# Redesigning a nanobody against a Capsulimonas protein

The binder covers a threonine-rich patch of beta strands and their connecting loops, with several acidic side chains around it. This surface belongs to the target, a copper amine oxidase-like N-terminal domain-containing protein from Capsulimonas.

Target sequence: MSYTLNGQAVALTEEPHEKDGVVYVPLKEVVTALGGTVTWDNETKTAAATIGQWTATFQMAENTADVNGTAVTYSAPSYVDNGELYVPVDFFQQAYGYKLAGSGTDVSLSV

Starting nanobody: EVQLVESGGGVVQPGGSLRLSCVASRIDYILLLVAWYRQTPGNQRDWLATIFRTGKTIYADSVKGRFTVSRDNAKNTVYLQMNSLRPEDTALYYCRDIVGNYWGQGTLVTVSS

Computed backbone of the complex, before any changes:
Amino acid sequence: MSYTLNGQAVALTEEPHEKDGVVYVPLKEVVTALGGTVTWDNETKTAAATIGQWTATFQMAENTADVNGTAVTYSAPSYVDNGELYVPVDFFQQAYGYKLAGSGTDVSLSV
Amino acid sequence: EVQLVESGGGVVQPGGSLRLSCVASRIDYILLLVAWYRQTPGNQRDWLATIFRTGKTIYADSVKGRFTVSRDNAKNTVYLQMNSLRPEDTALYYCRDIVGNYWGQGTLVTVSS
């Protein structure tokens, strides 16, 4: 297990990935574990990820998102691998204000 | 339950213009990520354009330069401005809220040749 979410160890299907110095996490699994929802539009490769009152909307392969009308920037472009959308872990800090901790493939997100 | 409501469809001559509007059925539902589609009988819905709450837009190549999607966030309304209309643009036009996956019933646009 490589995730601590709000102080609790969580078992997700997909491990965090490190690529070119950036730690990536599976968007849908992490958002769902944080109590949120994800919708996907395959036509435009756009995602909407909602946690609480905050909805981040963004195109795949870009490093910016719209959070309730405000643009934010995260460290690297998102990507799809084997049918899963991965985002840099700092997406959660930039979009929702989570505090990031951990090293390598150990990911900690807390409020 | 939220539904989207399209309006502004009608009959126009080739070369004409129409402006479509899209609102949510519930006054308290904020539109964040909205897309426009169109459909002719017997065919799949074609995506036309998408607009983010920030005003960022994406267009299908088929309508780029002729159609403009815009929004007025104070009115919680999304628009599709259609210019230089052609008979091939005759279709039922829909808006969709991508966040909630809500659709409208569509508004008919007829371009008479």
């Amino acid at each position: 297990m490589s995730y601590t979410l709000n102080g609790q160890a969580v078992a997700l299907t997909e491990e965090p990935h490190e690529k070119d110095g950036v730690v990536y996490v599976p968007l849908k699994e992490v958002v769902t574990a944080l109590g949120g929802t994800v919708t996907w539009d395959n036509e435009t490769k756009t995602a909407a990820a909602t946690i609480g009152q905050w909805t981040a909307t963004f195109q795949m392969a870009e490093n910016t998102a719209d959070v309730n009308g405000t643009a934010v920037t995260y460290s690297a472009p998102s990507y799809v691998d084997n049918g899963e959308l991965y985002v840099p872990v700092d997406f959660f800090q930039q979009a929702y204000g989570y505090k990031l901790a951990g090293s390598g493939t150990d990911v900690s997100l807390s409020v | 339950e939220v539904q989207l409501v399209e309006s502004g469809g009608g009959v126009v001559q080739p070369g004409g213009s129409l402006r479509l509007s899209c609102v949510a059925s519930r006054i308290d539902y904020i539109l964040l990520l909205v897309a426009w589609y169109r459909q002719t009988p017997g065919n799949q819905r074609d995506w036309l354009a998408t607009i983010f709450r920030t005003g960022k837009t994406i267009y299908a190549d088929s309508v780029k330069g002729r159609f403009t999607v815009s929004r007025d966030n104070a009115k919680n309304t999304v628009y599709l401005q259609m210019n230089s209309l052609r008979p091939e643009d005759t279709a039922l036009y829909y808006c969709r809220d991508i966040v909630g996956n809500y659709w409208g019933q569509g508004t008919l646009v007829t371009v008479s040749s």

All structures and outcomes here come from computer prediction, with nothing measured in the laboratory. Residues are numbered sequentially along each chain, not by an antibody scheme. Each step substitutes binder residues in the best design so far and is compared with that design.

## Step 1: Leu33 to Ile, Thr54 to Val

How does this variant compare in predicted affinity?

Result: It falls far short. In the starting design, CDR1's Leu33 rests on target Thr57, while CDR2's Thr54 hydrogen-bonds to target Asp66 and touches Gly69. Isoleucine moves a branch toward the backbone, and valine removes a hydroxyl. No reliable complex emerges, and either change could be responsible.

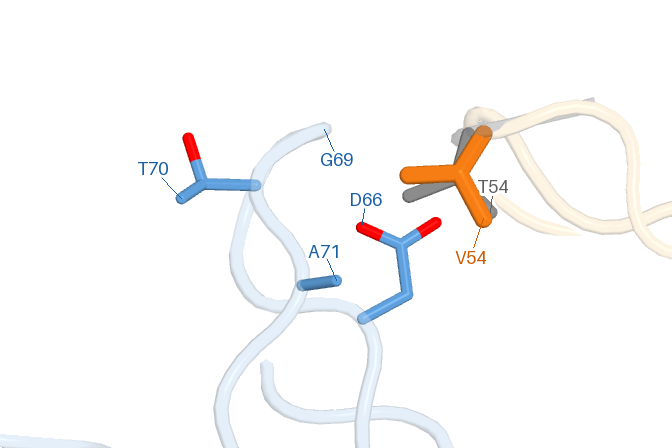
Thr54 to Val near target Asp66 and Gly69, with the old side chain gray, the new one orange and target residues blue. The close-ups each come from a single predicted structure, whose polar contacts are dashed; the description keeps to bonds found in a majority of the models.

## Step 2: Thr54 to Ile, Ile98 to Thr

Does predicted binding go up, go down or stay flat?

Result: Up. Ile54 gives up the side-chain hydrogen bond to target Asp66, keeps the backbone one and extends its packing to Thr70. In CDR3, Thr98 only grazes target Thr39 and Asp41, losing Ile98's backbone bond to the former and packing on the latter. Binder Arg96 loses its salt bridge to Asp41, and Val99 its backbone bond to Thr39. The added nonpolar reach at 54 may outweigh these losses. Both substitutions carry forward.

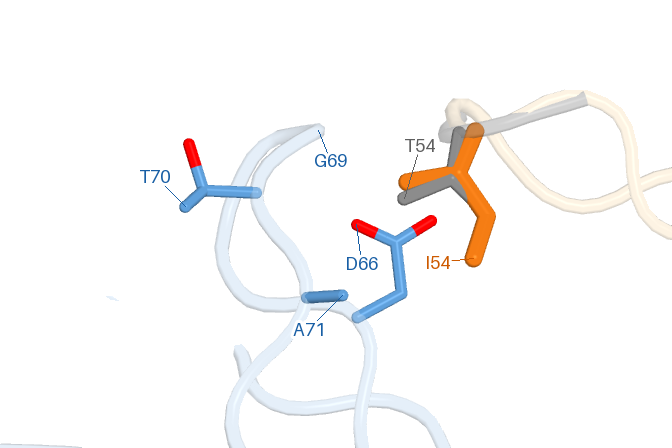
Thr54 to Ile beside target Asp66, Gly69, Thr70 and Ala71.

## Step 3: Leu32 to His, Arg53 to Lys

Is this pair a predicted upgrade?

Result: Yes, and both are kept. His32 preserves leucine's packing on target Thr55 and adds a hydrogen bond to Asn68, which leucine's side chain cannot make. Lys53 retains the backbone bond to target Asp66 and contact with Gly69, and also touches Asn68. Binder Leu33 now reaches target Thr46. Engaging Asn68 plausibly helps, though neither substitution can take sole credit.

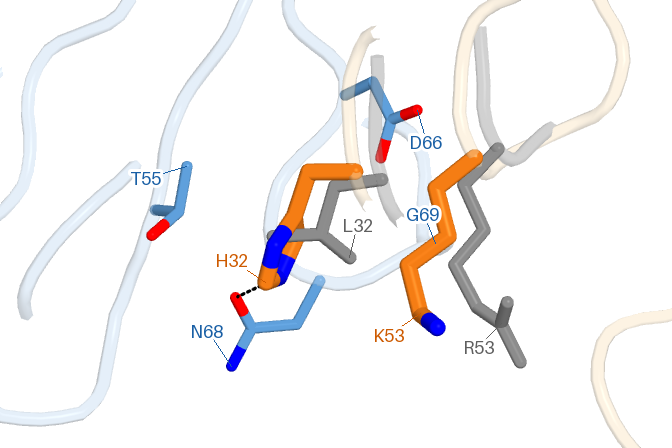
Leu32 to His and Arg53 to Lys among target Thr55, Asp66, Asn68 and Gly69.

## Step 4: Ile54 to Thr, Ile58 to Leu

Are these substitutions expected to enhance or reduce affinity?

Result: They are expected to reduce it sharply, leaving no dependable pose. Ile54 covers target Asp66 and Gly69 through Ala71, while CDR2's Ile58 lies against target Thr44 and Gln59. The starting design docks with Thr54, so the reshaped side chain at 58 may contribute.

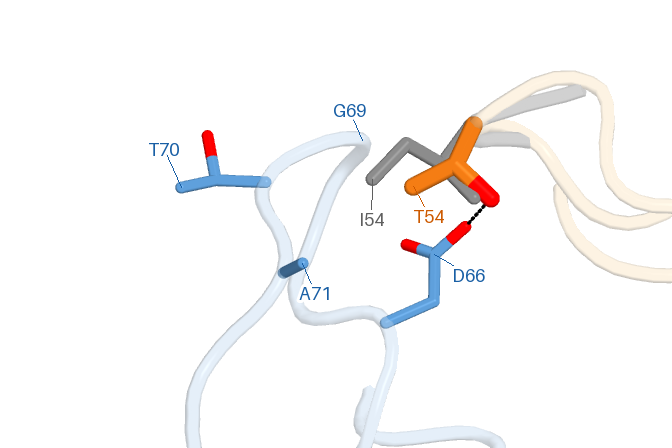
Ile54 to Thr near target Asp66, Gly69, Thr70 and Ala71.

## Step 5: Lys56 to Glu, Arg96 to Tyr

Would you expect these changes to loosen the binder's hold?

Result: Yes, the predicted hold is far looser, with no convincing placement. In the best design so far, CDR2's Lys56 hydrogen-bonds to target Gln59 and pairs with Glu62, and Arg96 again bridges to target Asp41. Removing both positive charges and putting an acid near Glu62 probably spoils the charge match.

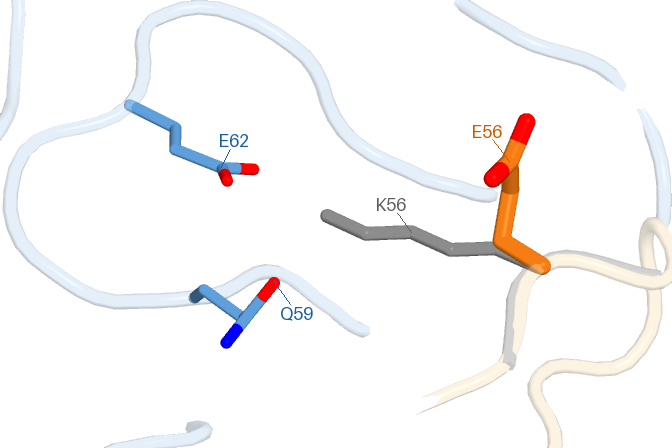
Lys56 to Glu, laid onto the earlier pose, near target Gln59 and Glu62.

## Step 6: Lys53 to Arg, Val99 to Leu

Where does this variant stand in predicted affinity?

Result: Far below the best design so far, and its pose is uncertain. Lys53 sits against target Asn68 and Gly69, and CDR3's Val99 against target Thr55. Earlier designs accommodate Arg53, which hints that the longer leucine fits poorly at 99.

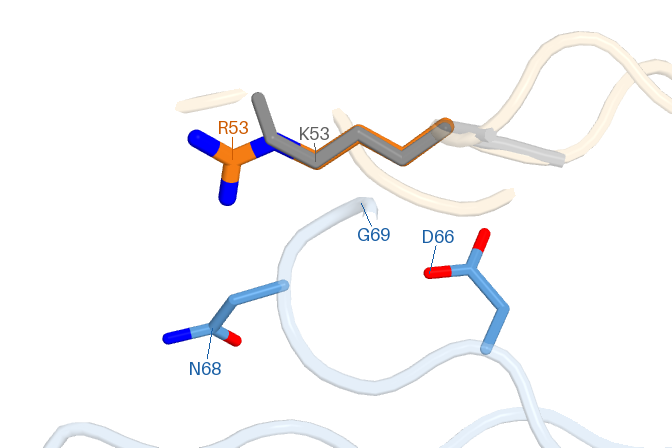
Lys53 to Arg near target Asp66, Asn68 and Gly69.

## Step 7: Leu33 to Asp

Up, down or flat for modelled binding?

Result: Far down, without a trustworthy complex. Leu33 packs on target Thr46 and Thr57, whose methyl groups suit a nonpolar partner. Aspartate likely sacrifices that packing and brings a charge that is costly to bury.

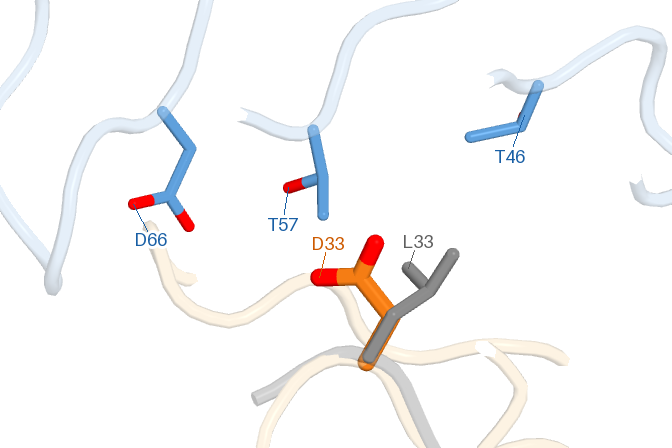
Leu33 to Asp, laid onto the earlier pose, near target Thr46, Thr57 and Asp66.

## Step 8: Thr98 to Ile

Does the prediction make this an upgrade?

Result: Yes, and it is kept. Thr98's backbone bonds to target Thr39 in the preceding design. The restored isoleucine packs on target Asp41, while binder Val99 takes over the backbone bond to Thr39. The larger side chain seems to seat CDR3 better, which also suggests that Ile54 drove the gain in step 2.

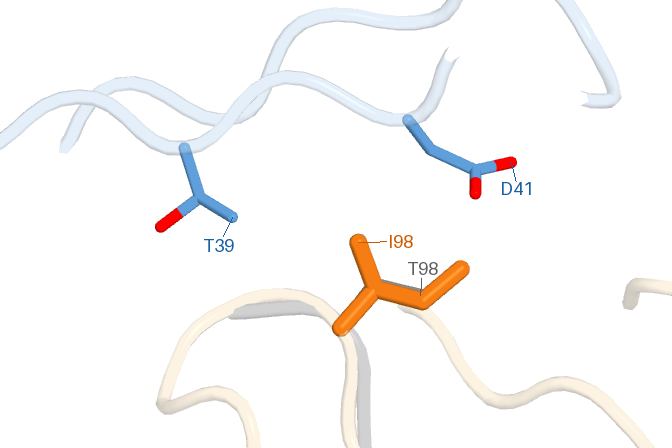
Thr98 to Ile beside target Thr39 and Asp41.

## Step 9: Leu33 to Trp, Thr50 to Val

Should this pair raise or lower predicted affinity?

Result: It lowers it greatly, and no clear pose remains. CDR2's Thr50 only brushes target Thr44, whereas Leu33 lies on target Thr46 and Thr57. Tryptophan may be too bulky there, although valine's effect cannot be separated out.

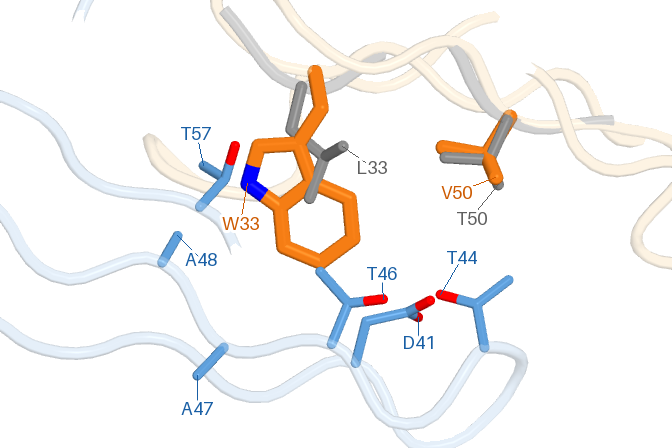
Leu33 to Trp and Thr50 to Val, laid onto the earlier pose, near target Thr44, Thr46 and Thr57.

## Step 10: Ile98 to Pro

Does this loosen the modelled grip?

Result: Yes, it loosens. Pro98 still packs on target Asp41 and gains a backbone bond to Thr39. Binder Tyr37 and Val99 pick up target Glu43 and Ala48, respectively, but Leu33 loses Thr57. Proline's rigid ring may tilt the fit, though the contacts alone do not explain the decline.

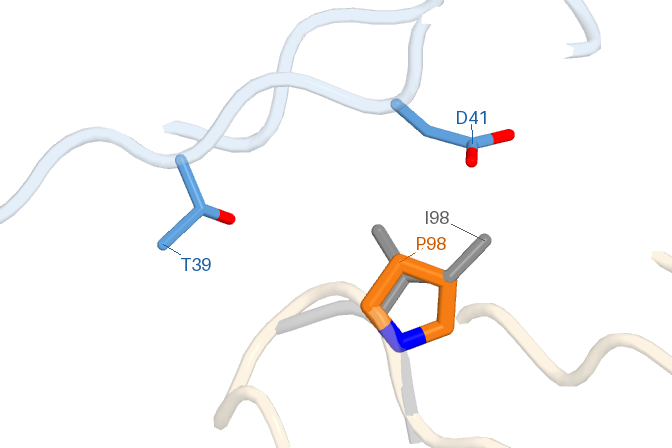
Ile98 to Pro beside target Thr39 and Asp41.

## Step 11: Phe52 to Asn, Ile58 to Val

How does predicted affinity compare with the best design so far?

Result: It is far lower, with no reliable docking. CDR2's Phe52 spans target Thr46, Thr57, Gln59 and Asp66, and Ile58 covers Thr44 and Gln59. Both replacements are smaller and asparagine is polar, so central packing is probably lost.

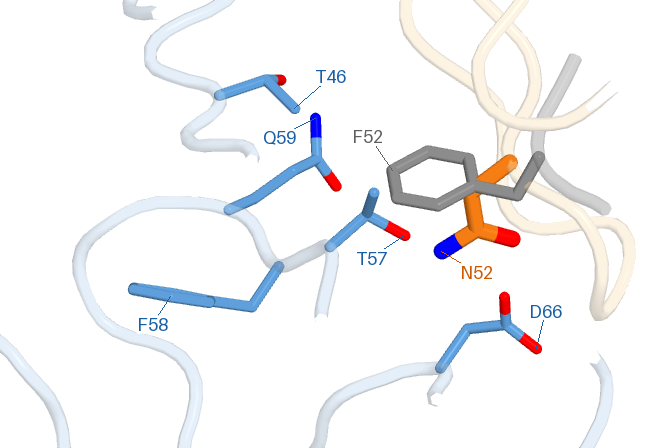
Phe52 to Asn near target Thr46, Thr57, Gln59 and Asp66.

## Step 12: Leu33 to Ile, Ile98 to Pro

Which way does computed binding move?

Result: Steeply down, with no credible pose. These positions otherwise cover target Thr46 and Thr57, and Asp41, respectively. Pro98 alone still docks, and Ile33 also appears in step 1, so branching close to the backbone probably suits position 33 poorly.

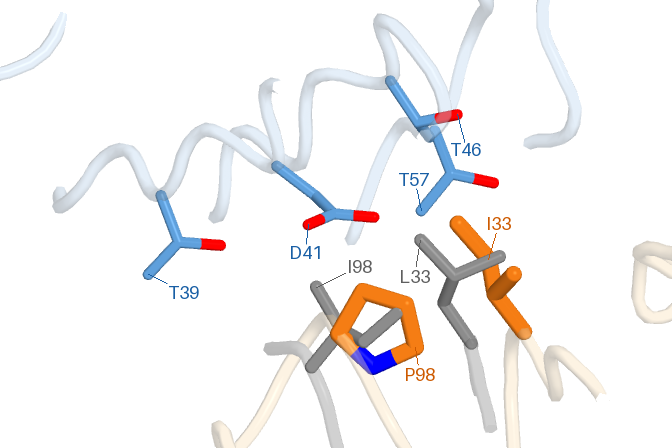
Leu33 to Ile and Ile98 to Pro near target Thr39, Asp41, Thr46 and Thr57.

## Step 13: Phe52 to Tyr

Is tyrosine a predicted upgrade?

Result: No, a large downgrade. Tyr52 gains a hydrogen bond to target Thr46 and keeps most of the ring's packing, but loses Gln59. The binder's Arg96 salt bridge to Asp41 and Val99 backbone bond to Thr39 also disappear. Making room for the hydroxyl may disturb the wider interface.

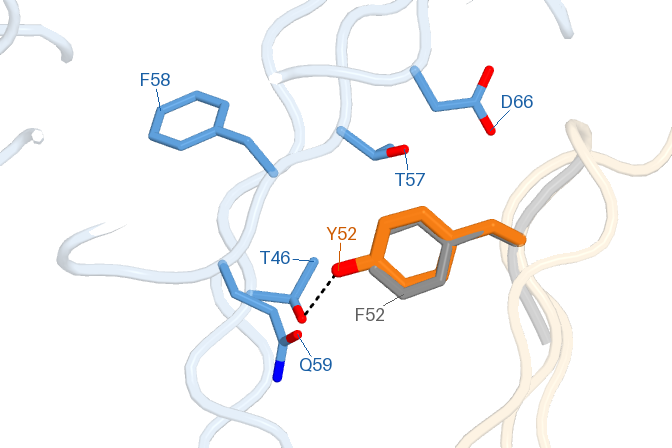
Phe52 to Tyr among target Thr46, Thr57, Gln59 and Asp66.

## Step 14: Phe52 to Leu

Is leucine expected to enhance or reduce affinity?

Result: It is expected to reduce it. Leu52 touches only target Asp66, giving up Thr46, Thr57 and Gln59. Nonpolar character alone seems insufficient without the ring's breadth.

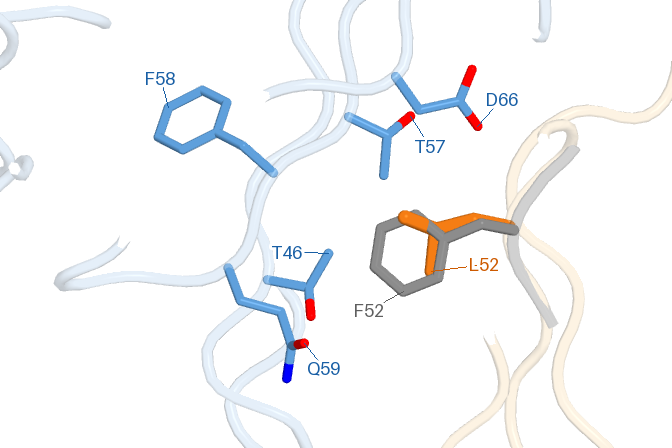
Phe52 to Leu near target Thr46, Thr57, Gln59 and Asp66.

## Step 15: Phe52 to Ser, Lys56 to Val

Would you expect a looser hold?

Result: Yes, the prediction is far weaker and gives no settled pose. Serine cannot span the target surface beneath Phe52, and valine cannot reproduce Lys56's bonds to target Gln59 and Glu62. Both losses may matter.

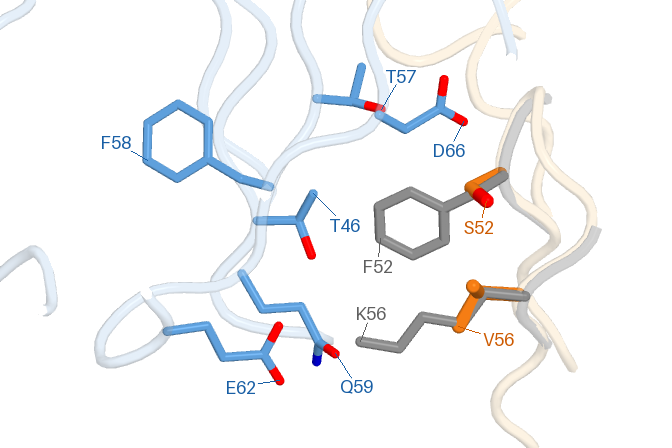
Phe52 to Ser and Lys56 to Val, laid onto the earlier pose, near target Thr46, Thr57, Gln59 and Glu62.

## Step 16: Leu33 to Gly

How does this variant fare in predicted affinity?

Result: It falls well short, and the binder cannot be placed with confidence. Glycine leaves no side chain to cover target Thr46 and Thr57, and may also make CDR1 more flexible.

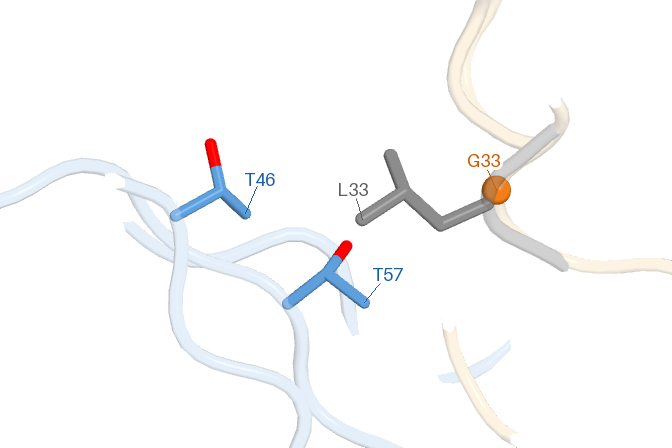
Leu33 to Gly near target Thr46 and Thr57.

## Step 17: Ile54 to Leu, Lys56 to Arg

Is predicted binding up, down or flat?

Result: About flat, so neither is adopted. Leu54 keeps the backbone bond to target Asp66 and most of its packing, but loses Thr70. Arg56 preserves the bonds to target Gln59 and Glu62 and adds packing on Gln59. Binder Val99 gains target Ala48. Both substitutions conserve the chemistry, which may explain the tie.

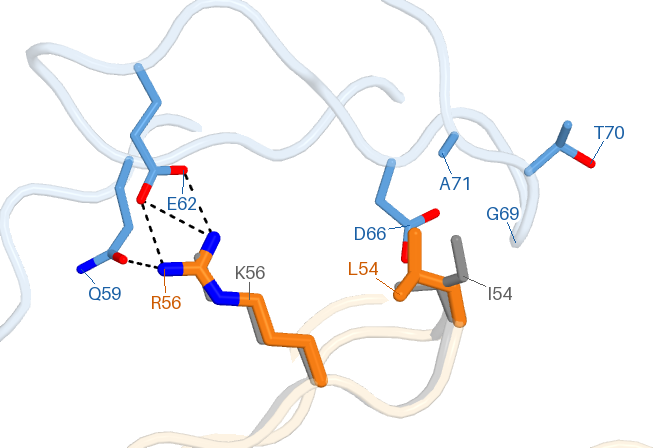
Ile54 to Leu and Lys56 to Arg near target Gln59, Glu62, Asp66, Gly69 and Ala71.

## Step 18: Phe52 to Tyr, Ile54 to Tyr

Do the two tyrosines make a predicted upgrade?

Result: No, a large downgrade, and the pose shifts. Tyr52 again hydrogen-bonds to target Thr46 and loses Gln59. Tyr54 keeps isoleucine's contacts except for target Thr70. Step 13 suggests that Tyr52 is enough to account for the drop.

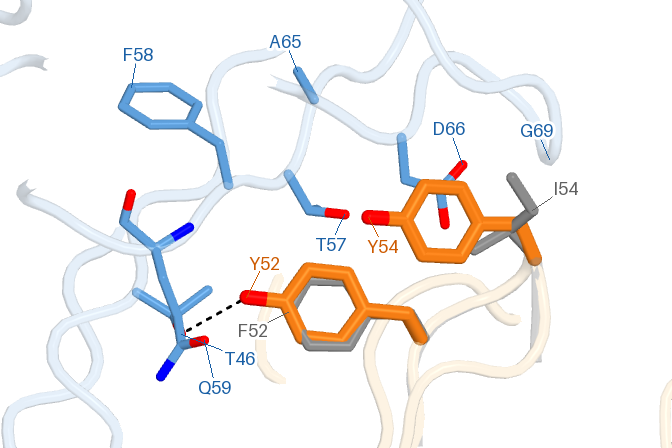
Phe52 to Tyr and Ile54 to Tyr near target Thr46, Thr57, Asp66 and Gly69.

## Step 19: Ile54 to Tyr

Is this expected to enhance or reduce affinity?

Result: It is expected to do neither, so Ile54 stays. Tyr54 keeps the backbone bond to target Asp66 and packs on Asp66, Gly69 and Ala71, losing only Thr70. The site appears open enough for a ring, further implicating Tyr52 in step 18.

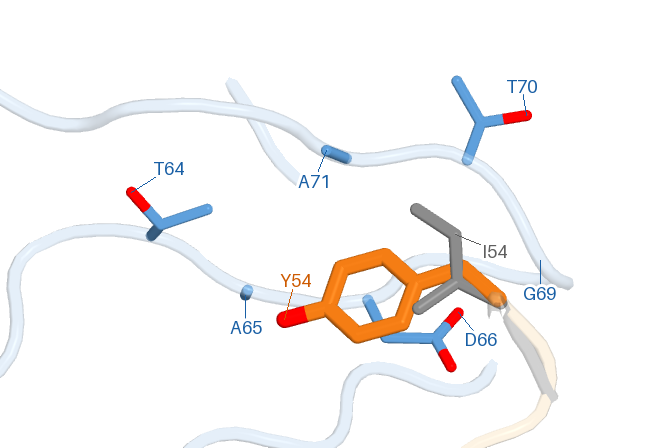
Ile54 to Tyr beside target Asp66, Gly69, Thr70 and Ala71.

## The final design

The best overall is the design from step 8, carrying Leu32 to His, Arg53 to Lys and Thr54 to Ile. It is predicted to bind far better than the start, with a confidently modelled interface.

Final sequence: EVQLVESGGGVVQPGGSLRLSCVASRIDYILHLVAWYRQTPGNQRDWLATIFKIGKTIYADSVKGRFTVSRDNAKNTVYLQMNSLRPEDTALYYCRDIVGNYWGQGTLVTVSS

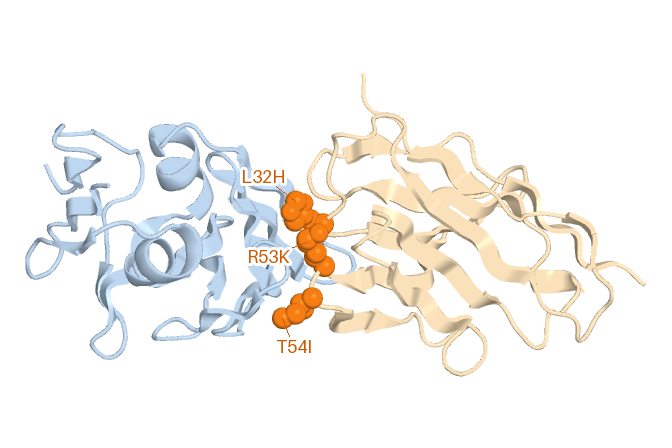
The final complex, with the target pale blue, the binder pale orange and side chains that differ from the start as orange spheres.

## What this target wants from a binder

The predictions favor a closely fitted nonpolar center, with binder Leu33 and Phe52 over target Thr46 and Thr57. Every variant altering either position fares worse. Binder Trp47 and Ile58 extend the packing over target Glu43, Thr44 and Gln59.

Around this center, they favor a sizeable side chain at binder position 54, whether isoleucine, tyrosine or apparently leucine, with the backbones of 53 and 54 bonded to target Asp66. His32 and Lys53 are favored as a pair beside target Asn68. Positive charges at binder positions 56 and 96 appear to suit target Glu62 and Asp41, though neither is tested alone. In CDR3, Ile98 is preferred against target Asp41, with Val99 bonding to Thr39 and packing on Thr55.

The predictions argue against shrinking, enlarging or adding charge to position 33, replacing the plain aromatic ring at 52 even to gain a hydrogen bond, removing both positive charges, and placing threonine or proline at 98.